# Editing a minibinder against the RQC P-site tRNA stabilizing factor

The binder covers a mixed surface on the bacterial RQC P-site tRNA stabilizing factor: a basic loop, one face of a helix, and a pair of strands joined by an acidic turn. Nonpolar side chains lie between the charged edges.

Target sequence: MRLDKFLKISRIIKRRTVAKEFAESERAFINGRLAKPSSEVKKGDIITLKMGDKELTFEVLDVRENVKANEAKNLYRIIE

The starting design is a 77-residue minibinder with three helices: GLLSLETPRAFSTLRAYLRFMDRLAAEVRAVVASGRSSPGEKRRARAYWDRSRRAMIHWLQNGPEGAKDDAEAAEDQ

Predicted complex (target, then binder):
Amino acid sequence: MRLDKFLKISRIIKRRTVAKEFAESERAFINGRLAKPSSEVKKGDIITLKMGDKELTFEVLDVRENVKANEAKNLYRIIE
Amino acid sequence: GLLSLETPRAFSTLRAYLRFMDRLAAEVRAVVASGRSSPGEKRRARAYWDRSRRAMIHWLQNGPEGAKDDAEAAEDQ
């Protein structure tokens, strides 16, 4: 699944255009490697989003389509 | 200092929000690195940065106010 789509369906980023812009700004990483909006996301991947000097890091727990909003949090686990 | 100690704000674009976060990070680094800053000042600067980070995460999850991306919502596939 594309990174920008995953960020949207997981509700980490509500709008796909914002998710795409975030990944295009060189602030998104998958398993420590710089990612693009089209980068593939799989179960078990570690995703990092950079915001200034701080990061949001999470593990992908599941990758599926047609996820209801109240189930979206089940697709990932935040890593502090 | 610290961008007038403003509470984290909603922004209309990602670019504007990231620019604000970059500036805030620079101010926090300056306070933390300063020999003139007390331990209490350094602690408050870090707390403000953390509060602003949480606000940005919330903005990402709930969408920017006034965004006009209805066409993309219709093109979900």
């Amino acid at each position: 699944m594309r990174l920008d789509k995953f960020l949207k369906i997981s509700r980490i980023i509500k709008r796909r255009t914002v998710a795409k812009e975030f990944a295009e700004s060189e602030r998104a990483f998958i398993n420590g490697r710089l990612a693009k909006p089209s980068s593939e996301v799989k179960k078990g991947d570690i995703i990092t989003l950079k915001m200034g000097d701080k990061e949001l890091t999470f593990e992908v727990l599941d990758v599926r389509e047609n996820v209801k909003a109240n189930e979206a949090k089940n697709l990932y686990r935040i890593i502090e | 200092g610290l961008l007038s100690l403003e509470t984290p704000r909603a922004f209309s674009t990602l670019r504007a929000y990231l620019r604000f976060m970059d500036r805030l990070a620079a101010e926090v680094r300056a306070v933390v690195a300063s020999g003139r800053s007390s331990p209490g000042e350094k602690r408050r600067a870090r707390a403000y940065w953390d509060r602003s980070r949480r606000a940005m995460i919330h903005w990402l999850q709930n969408g920017p106010e006034g965004a006009k991306d209805d066409a993309e919502a219709a093109e979900d596939q």

Binder helix 1 lays L14 against target V18, E21 and F22, and makes salt bridges from D22 to target R27 and from R29 to target D53. Helix 2 runs from W49, beside target D53 and K54, to L60, against target I13 and F22. In helix 3, D69 pairs with target R15.

All structures and effects on binding described here are computed, not measured. Edits always refer to the binder, and each mutant is compared with the parent, the best design up to that point.

## Mutant 1

What does R53H, in helix 2, do to binding?

Prediction: It is expected to help. Binder R53 packs against target K54 and hydrogen-bonds to the backbone of target E55. Histidine keeps the K54 contact and adds one with target M51, while binder D50 gains a salt bridge to K54. A compact, mostly neutral ring plausibly suits the neighborhood of a lysine better than a long, positive arginine. This mutant becomes the parent.

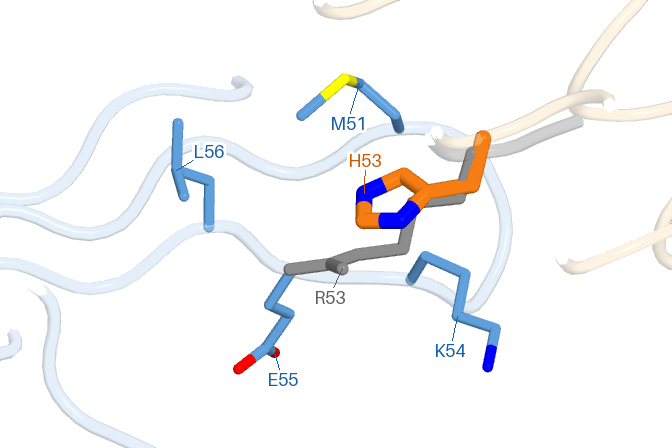
R53H near target M51, K54, E55 and L56, with the old side chain in gray, the new one in orange and target residues in blue. Here and below, any dashes link polar atoms that lie close in one sampled model; the text goes by what most predictions agree on, which may be fewer bonds.

## Mutant 2

How does L14V/Q61L/G63D fare?

Prediction: The calculation strongly disfavors it. In the parent, L14 rests on target V18, E21 and F22, Q61 in helix 2 meets target I12, and loop residue G63 grazes target K14. The mutant has no reliable docked structure. Valine shortens a packing side chain, leucine removes a polar amide, and aspartate restricts a flexible backbone, but their effects cannot be separated.

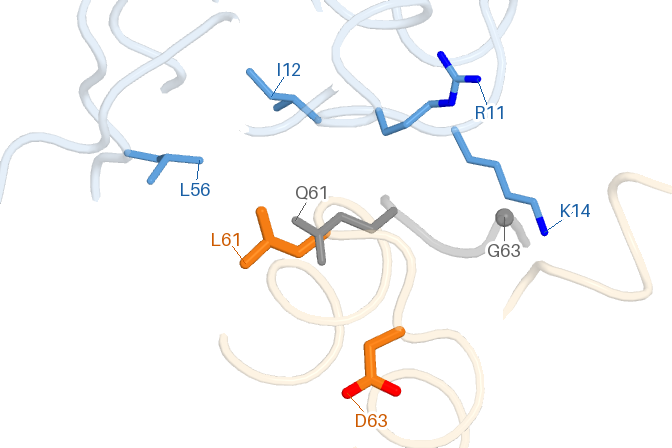
Q61L and G63D with target R11, I12, K14 and L56.

## Mutant 3

What happens with G63L alone, in the loop after helix 2?

Prediction: A large loss of binding is expected. The glycine only brushes target K14, yet with leucine the binder no longer settles into a credible position. So small a contact does not explain the result. Glycine allows turns that other residues resist, which may matter in this parent.

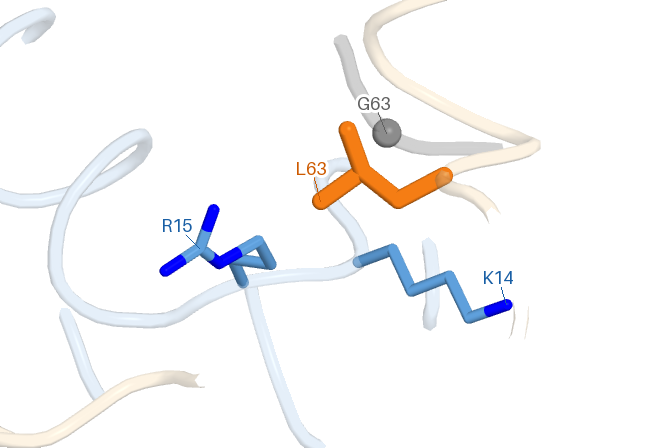
G63L beside target K14 and R15.

## Mutant 4

What is the effect of L18Y/D22S/A67Q?

Prediction: This combination is expected to hurt badly. In helix 1, L18 packs against target R27 and M51, and D22 pairs with that same arginine. Loop residue A67 just reaches target K14. The mutant's placement is uncertain. A bulky tyrosine and the loss of a negative charge could both disturb the fit around target R27, though no single edit can be blamed.

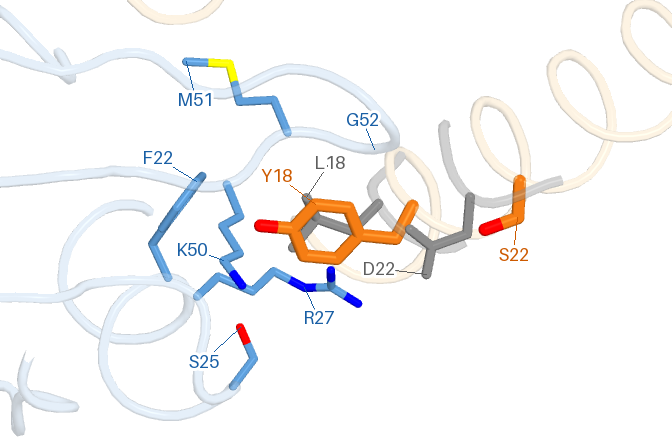
L18Y and D22S with target F22, S25, R27, K50, M51 and G52.

## Mutant 5

Does T7D, in the loop before helix 1, change anything?

Prediction: It is heavily disfavored by the calculation. Neither threonine nor aspartate makes lasting contact with the target, but the whole binder shifts. Binder L14 loses target V18, and D22 loses its salt bridge to target R27. Binder M21 moves from target M51 to K54, Y17 takes up M51, and W49 gains a backbone hydrogen bond to K54. The new contacts apparently fail to repay the old ones, and why this remote edit moves the binder is unclear.

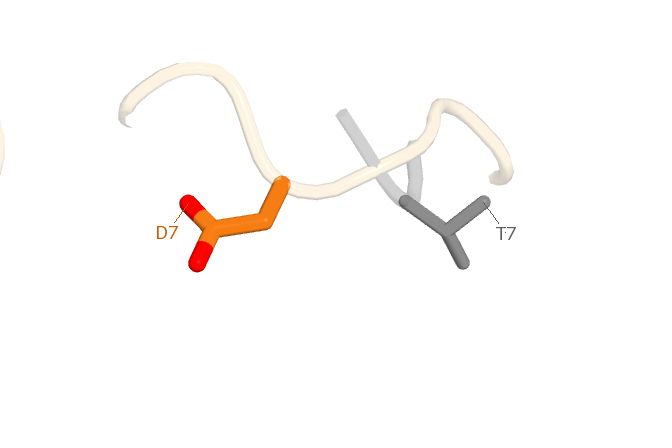
T7D, with the old binder laid onto the new pose and no target residue near enough to draw.

## Mutant 6

What follows from D22P/R29M/P64Y?

Prediction: The calculation disfavors it by a wide margin and finds no dependable binding mode. The edits remove the charges that pair binder D22 with target R27 and binder R29 with target D53. They also replace P64, a loop residue at the fringe of target R15. Proline inside helix 1 would interrupt its backbone hydrogen bonds, so lost charge pairs and a distorted helix are both possible causes.

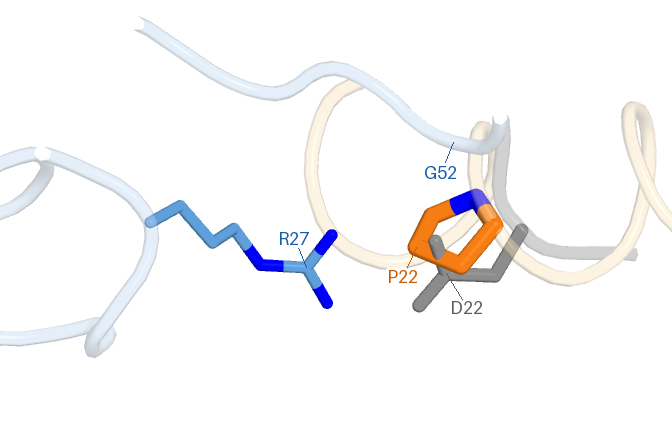
D22P near target R27 and G52, with the mutant laid onto the parent's pose.

## Mutant 7

How does R15A, in helix 1, compare with the parent?

Prediction: It is expected to hurt greatly. Binder R15 makes only glancing contact with target E21, but the alanine mutant cannot be placed with confidence. Attraction between arginine and glutamate may count for more than their slight contact suggests.

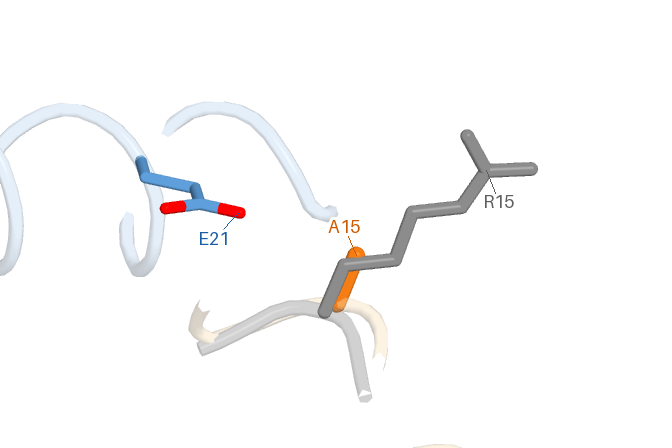
R15A opposite target E21.

## Mutant 8

And R15H, at the same position?

Prediction: This too is strongly disfavored, with no trustworthy complex. Histidine is larger and more polar than alanine, but both lack arginine's reach and dependable positive charge. The shared outcome is consistent with a need for a long basic side chain near target E21, although a role within the binder's own fold is also possible.

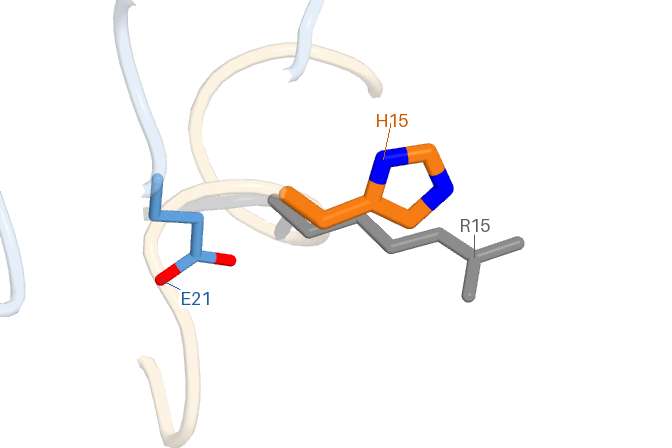
R15H opposite target E21.

## Mutant 9

What does the loop edit P64D do?

Prediction: It is expected to hurt. Proline sits at the edge of target R15, while aspartate makes no persistent contact with the target. An acid near a basic loop might look attractive, but no salt bridge forms. Losing proline's rigidity may loosen the binder's loop.

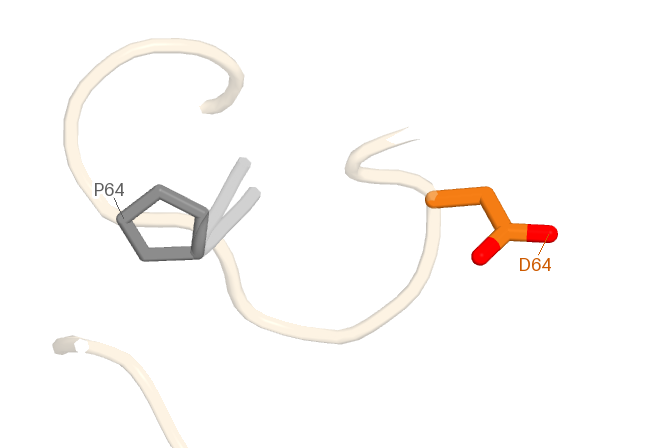
P64D, with the old binder laid onto the new pose and no target residue within drawing range.

## Mutant 10

How does the calculation judge L14I?

Prediction: It disfavors the edit. Isoleucine touches the same target residues as leucine, V18, E21 and F22, so the contacts alone do not explain the loss. It branches closer to the backbone, which probably gives a less comfortable fit between the two helices.

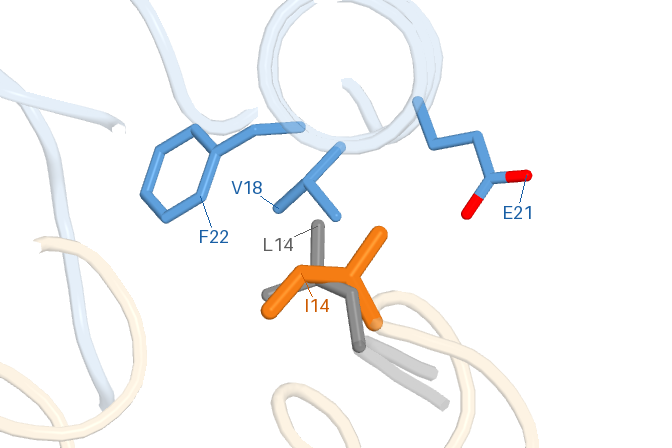
L14I against target V18, E21 and F22.

## Mutant 11

What comes of L18F?

Prediction: Binding is expected to suffer severely. Leucine lies against target M51 and R27, whereas the phenylalanine mutant has no convincing docked position. Both side chains are hydrophobic, so shape is the likelier problem: a rigid ring may not fit this space. That could also apply to the tyrosine in mutant 4.

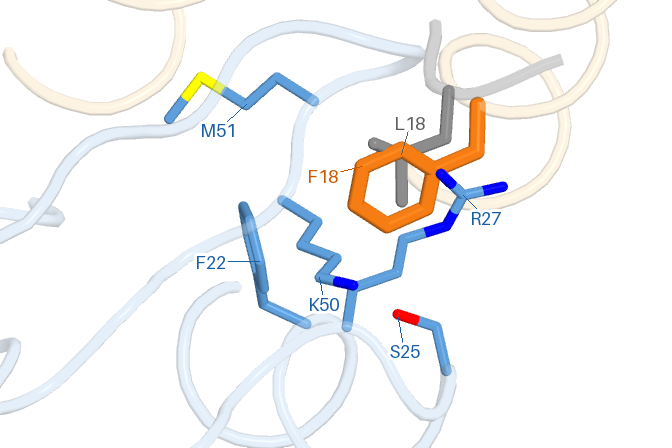
L18F with target F22, S25, R27, K50 and M51.

## Mutant 12

What about L14M?

Prediction: The calculation comes down hard against it. Leucine's packing on target V18, E21 and F22 gives way to an unresolved placement. Methionine is similar in volume but longer, unbranched and more flexible. Together with L14I, this suggests that the patch selects leucine's shape, beyond simple hydrophobicity.

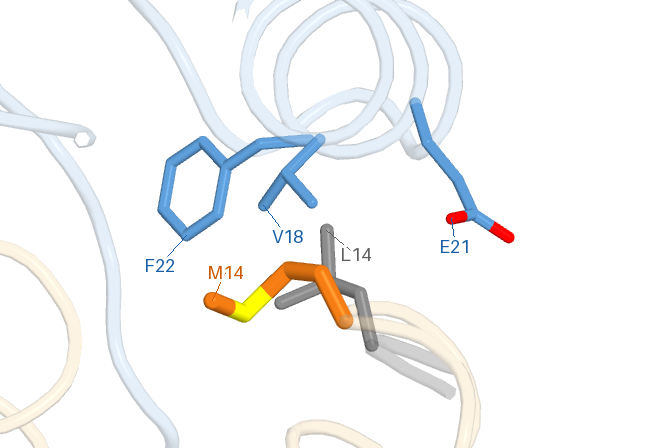
L14M beside target V18, E21 and F22.

## Mutant 13

What is the outcome of T7D/P39E/W49E?

Prediction: It is strongly favored by the calculation. Position 7 and position 39, in helix 2, stay clear of the target before and after. Binder W49 lies across target G52, D53 and K54. Glutamate keeps the K54 contact but brings a like charge close to D53.

All three edits add negative charge, which may suit a target surface rich in lysine and arginine. None can be credited individually, and T7D alone was very harmful in mutant 5, so the contacts leave much of the gain unexplained. All three are carried forward with R53H in the new parent.

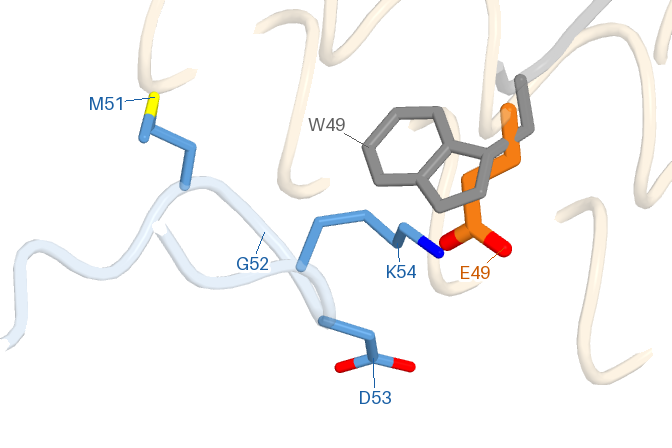
W49E near target M51, G52, D53 and K54.

## Mutant 14

How does L18R/E49D/Q77L perform?

Prediction: It is expected to hurt a great deal, and its position on the target is uncertain. Arginine replaces the leucine packed on target M51 and R27, putting a positive charge beside another. Aspartate shortens the acid that meets target K54 close to D53. The terminal Q77 has no stable target contact in the parent. Repulsion at position 18 is a reasonable suspect, but this mutant does not isolate it.

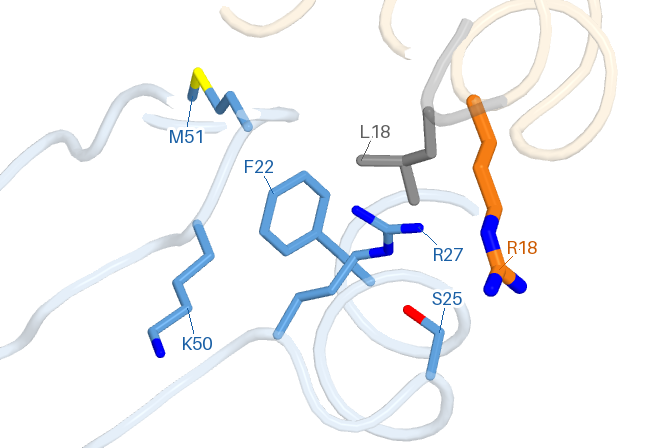
L18R with target F22, S25, R27, K50 and M51.

## Mutant 15

What does G63L do on the current parent?

Prediction: It is expected to make little difference. Where glycine skims target K14, leucine now packs against target R15 and V18, without a net gain. The same edit was strongly disfavored in mutant 3, so glycine is not an absolute requirement. Perhaps the current parent is held firmly enough to absorb a loop change. G63 is retained.

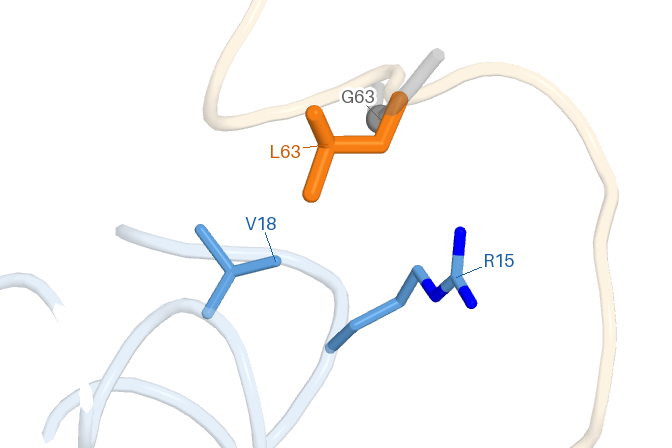
G63L with target R15 and V18.

## Mutant 16

What is the effect of L60M, in helix 2?

Prediction: The calculation rates it about level with the parent. Methionine preserves the packing on target I13 and F22 and the backbone-to-backbone hydrogen bond with target K14, and it also reaches target M51. Elsewhere, binder D69 gains a salt bridge to target K14, while binder D76 loses one to target R16. The gains and losses may cancel. The parent keeps L60.

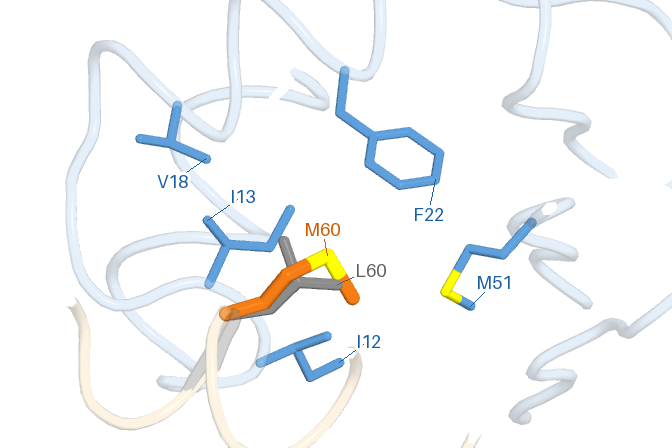
L60M among target I12, I13, V18, F22 and M51.

## The best design

Mutant 13 is the best overall, carrying T7D/P39E/W49E/R53H relative to the start. Its interface is modelled with confidence, and it is strongly favored over the starting design.

Final sequence: GLLSLEDPRAFSTLRAYLRFMDRLAAEVRAVVASGRSSEGEKRRARAYEDRSHRAMIHWLQNGPEGAKDDAEAAEDQ

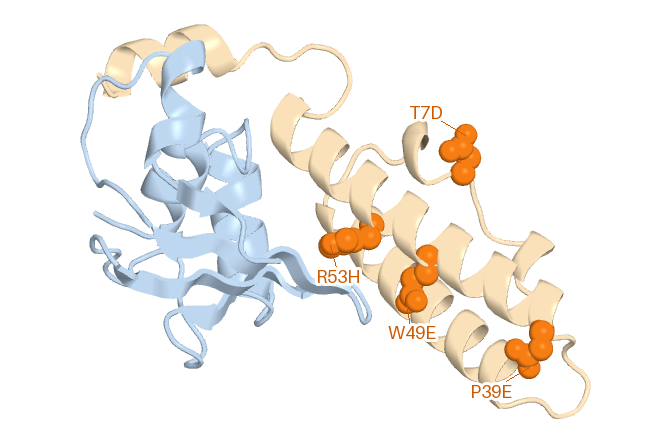
The final complex, with the target in pale blue, the binder in pale orange and side chains that differ from the start as orange spheres.

## What this target wants from a binder

The predictions favor a closely fitted nonpolar center. Leucine is preferred at binder position 14, against target V18, E21 and F22, and at 18, against target R27 and M51. Position 60 accepts leucine or methionine over target I13 and F22. Binder M21, M56 and I57 also cover target M51, though they are not varied here.

Around that center, the favored design pairs charges: binder D22 with target R27, R29 with target D53, D50 with target K54, D69 with target R15, and D76 with target R16. These pairs are not tested by single edits. Histidine is favored over arginine at binder 53, where it lies on target M51, K54 and E55 and, in the final model, hydrogen-bonds to the E55 backbone. The acids at binder 7, 39 and 49 are supported only as a set.

The predictions argue against reshaping binder L14, putting an aromatic ring at 18, shortening binder R15 or replacing P64 with aspartate. They also favor judging each edit in its own background, since the outcomes with T7D and G63L depend on the changes that accompany them.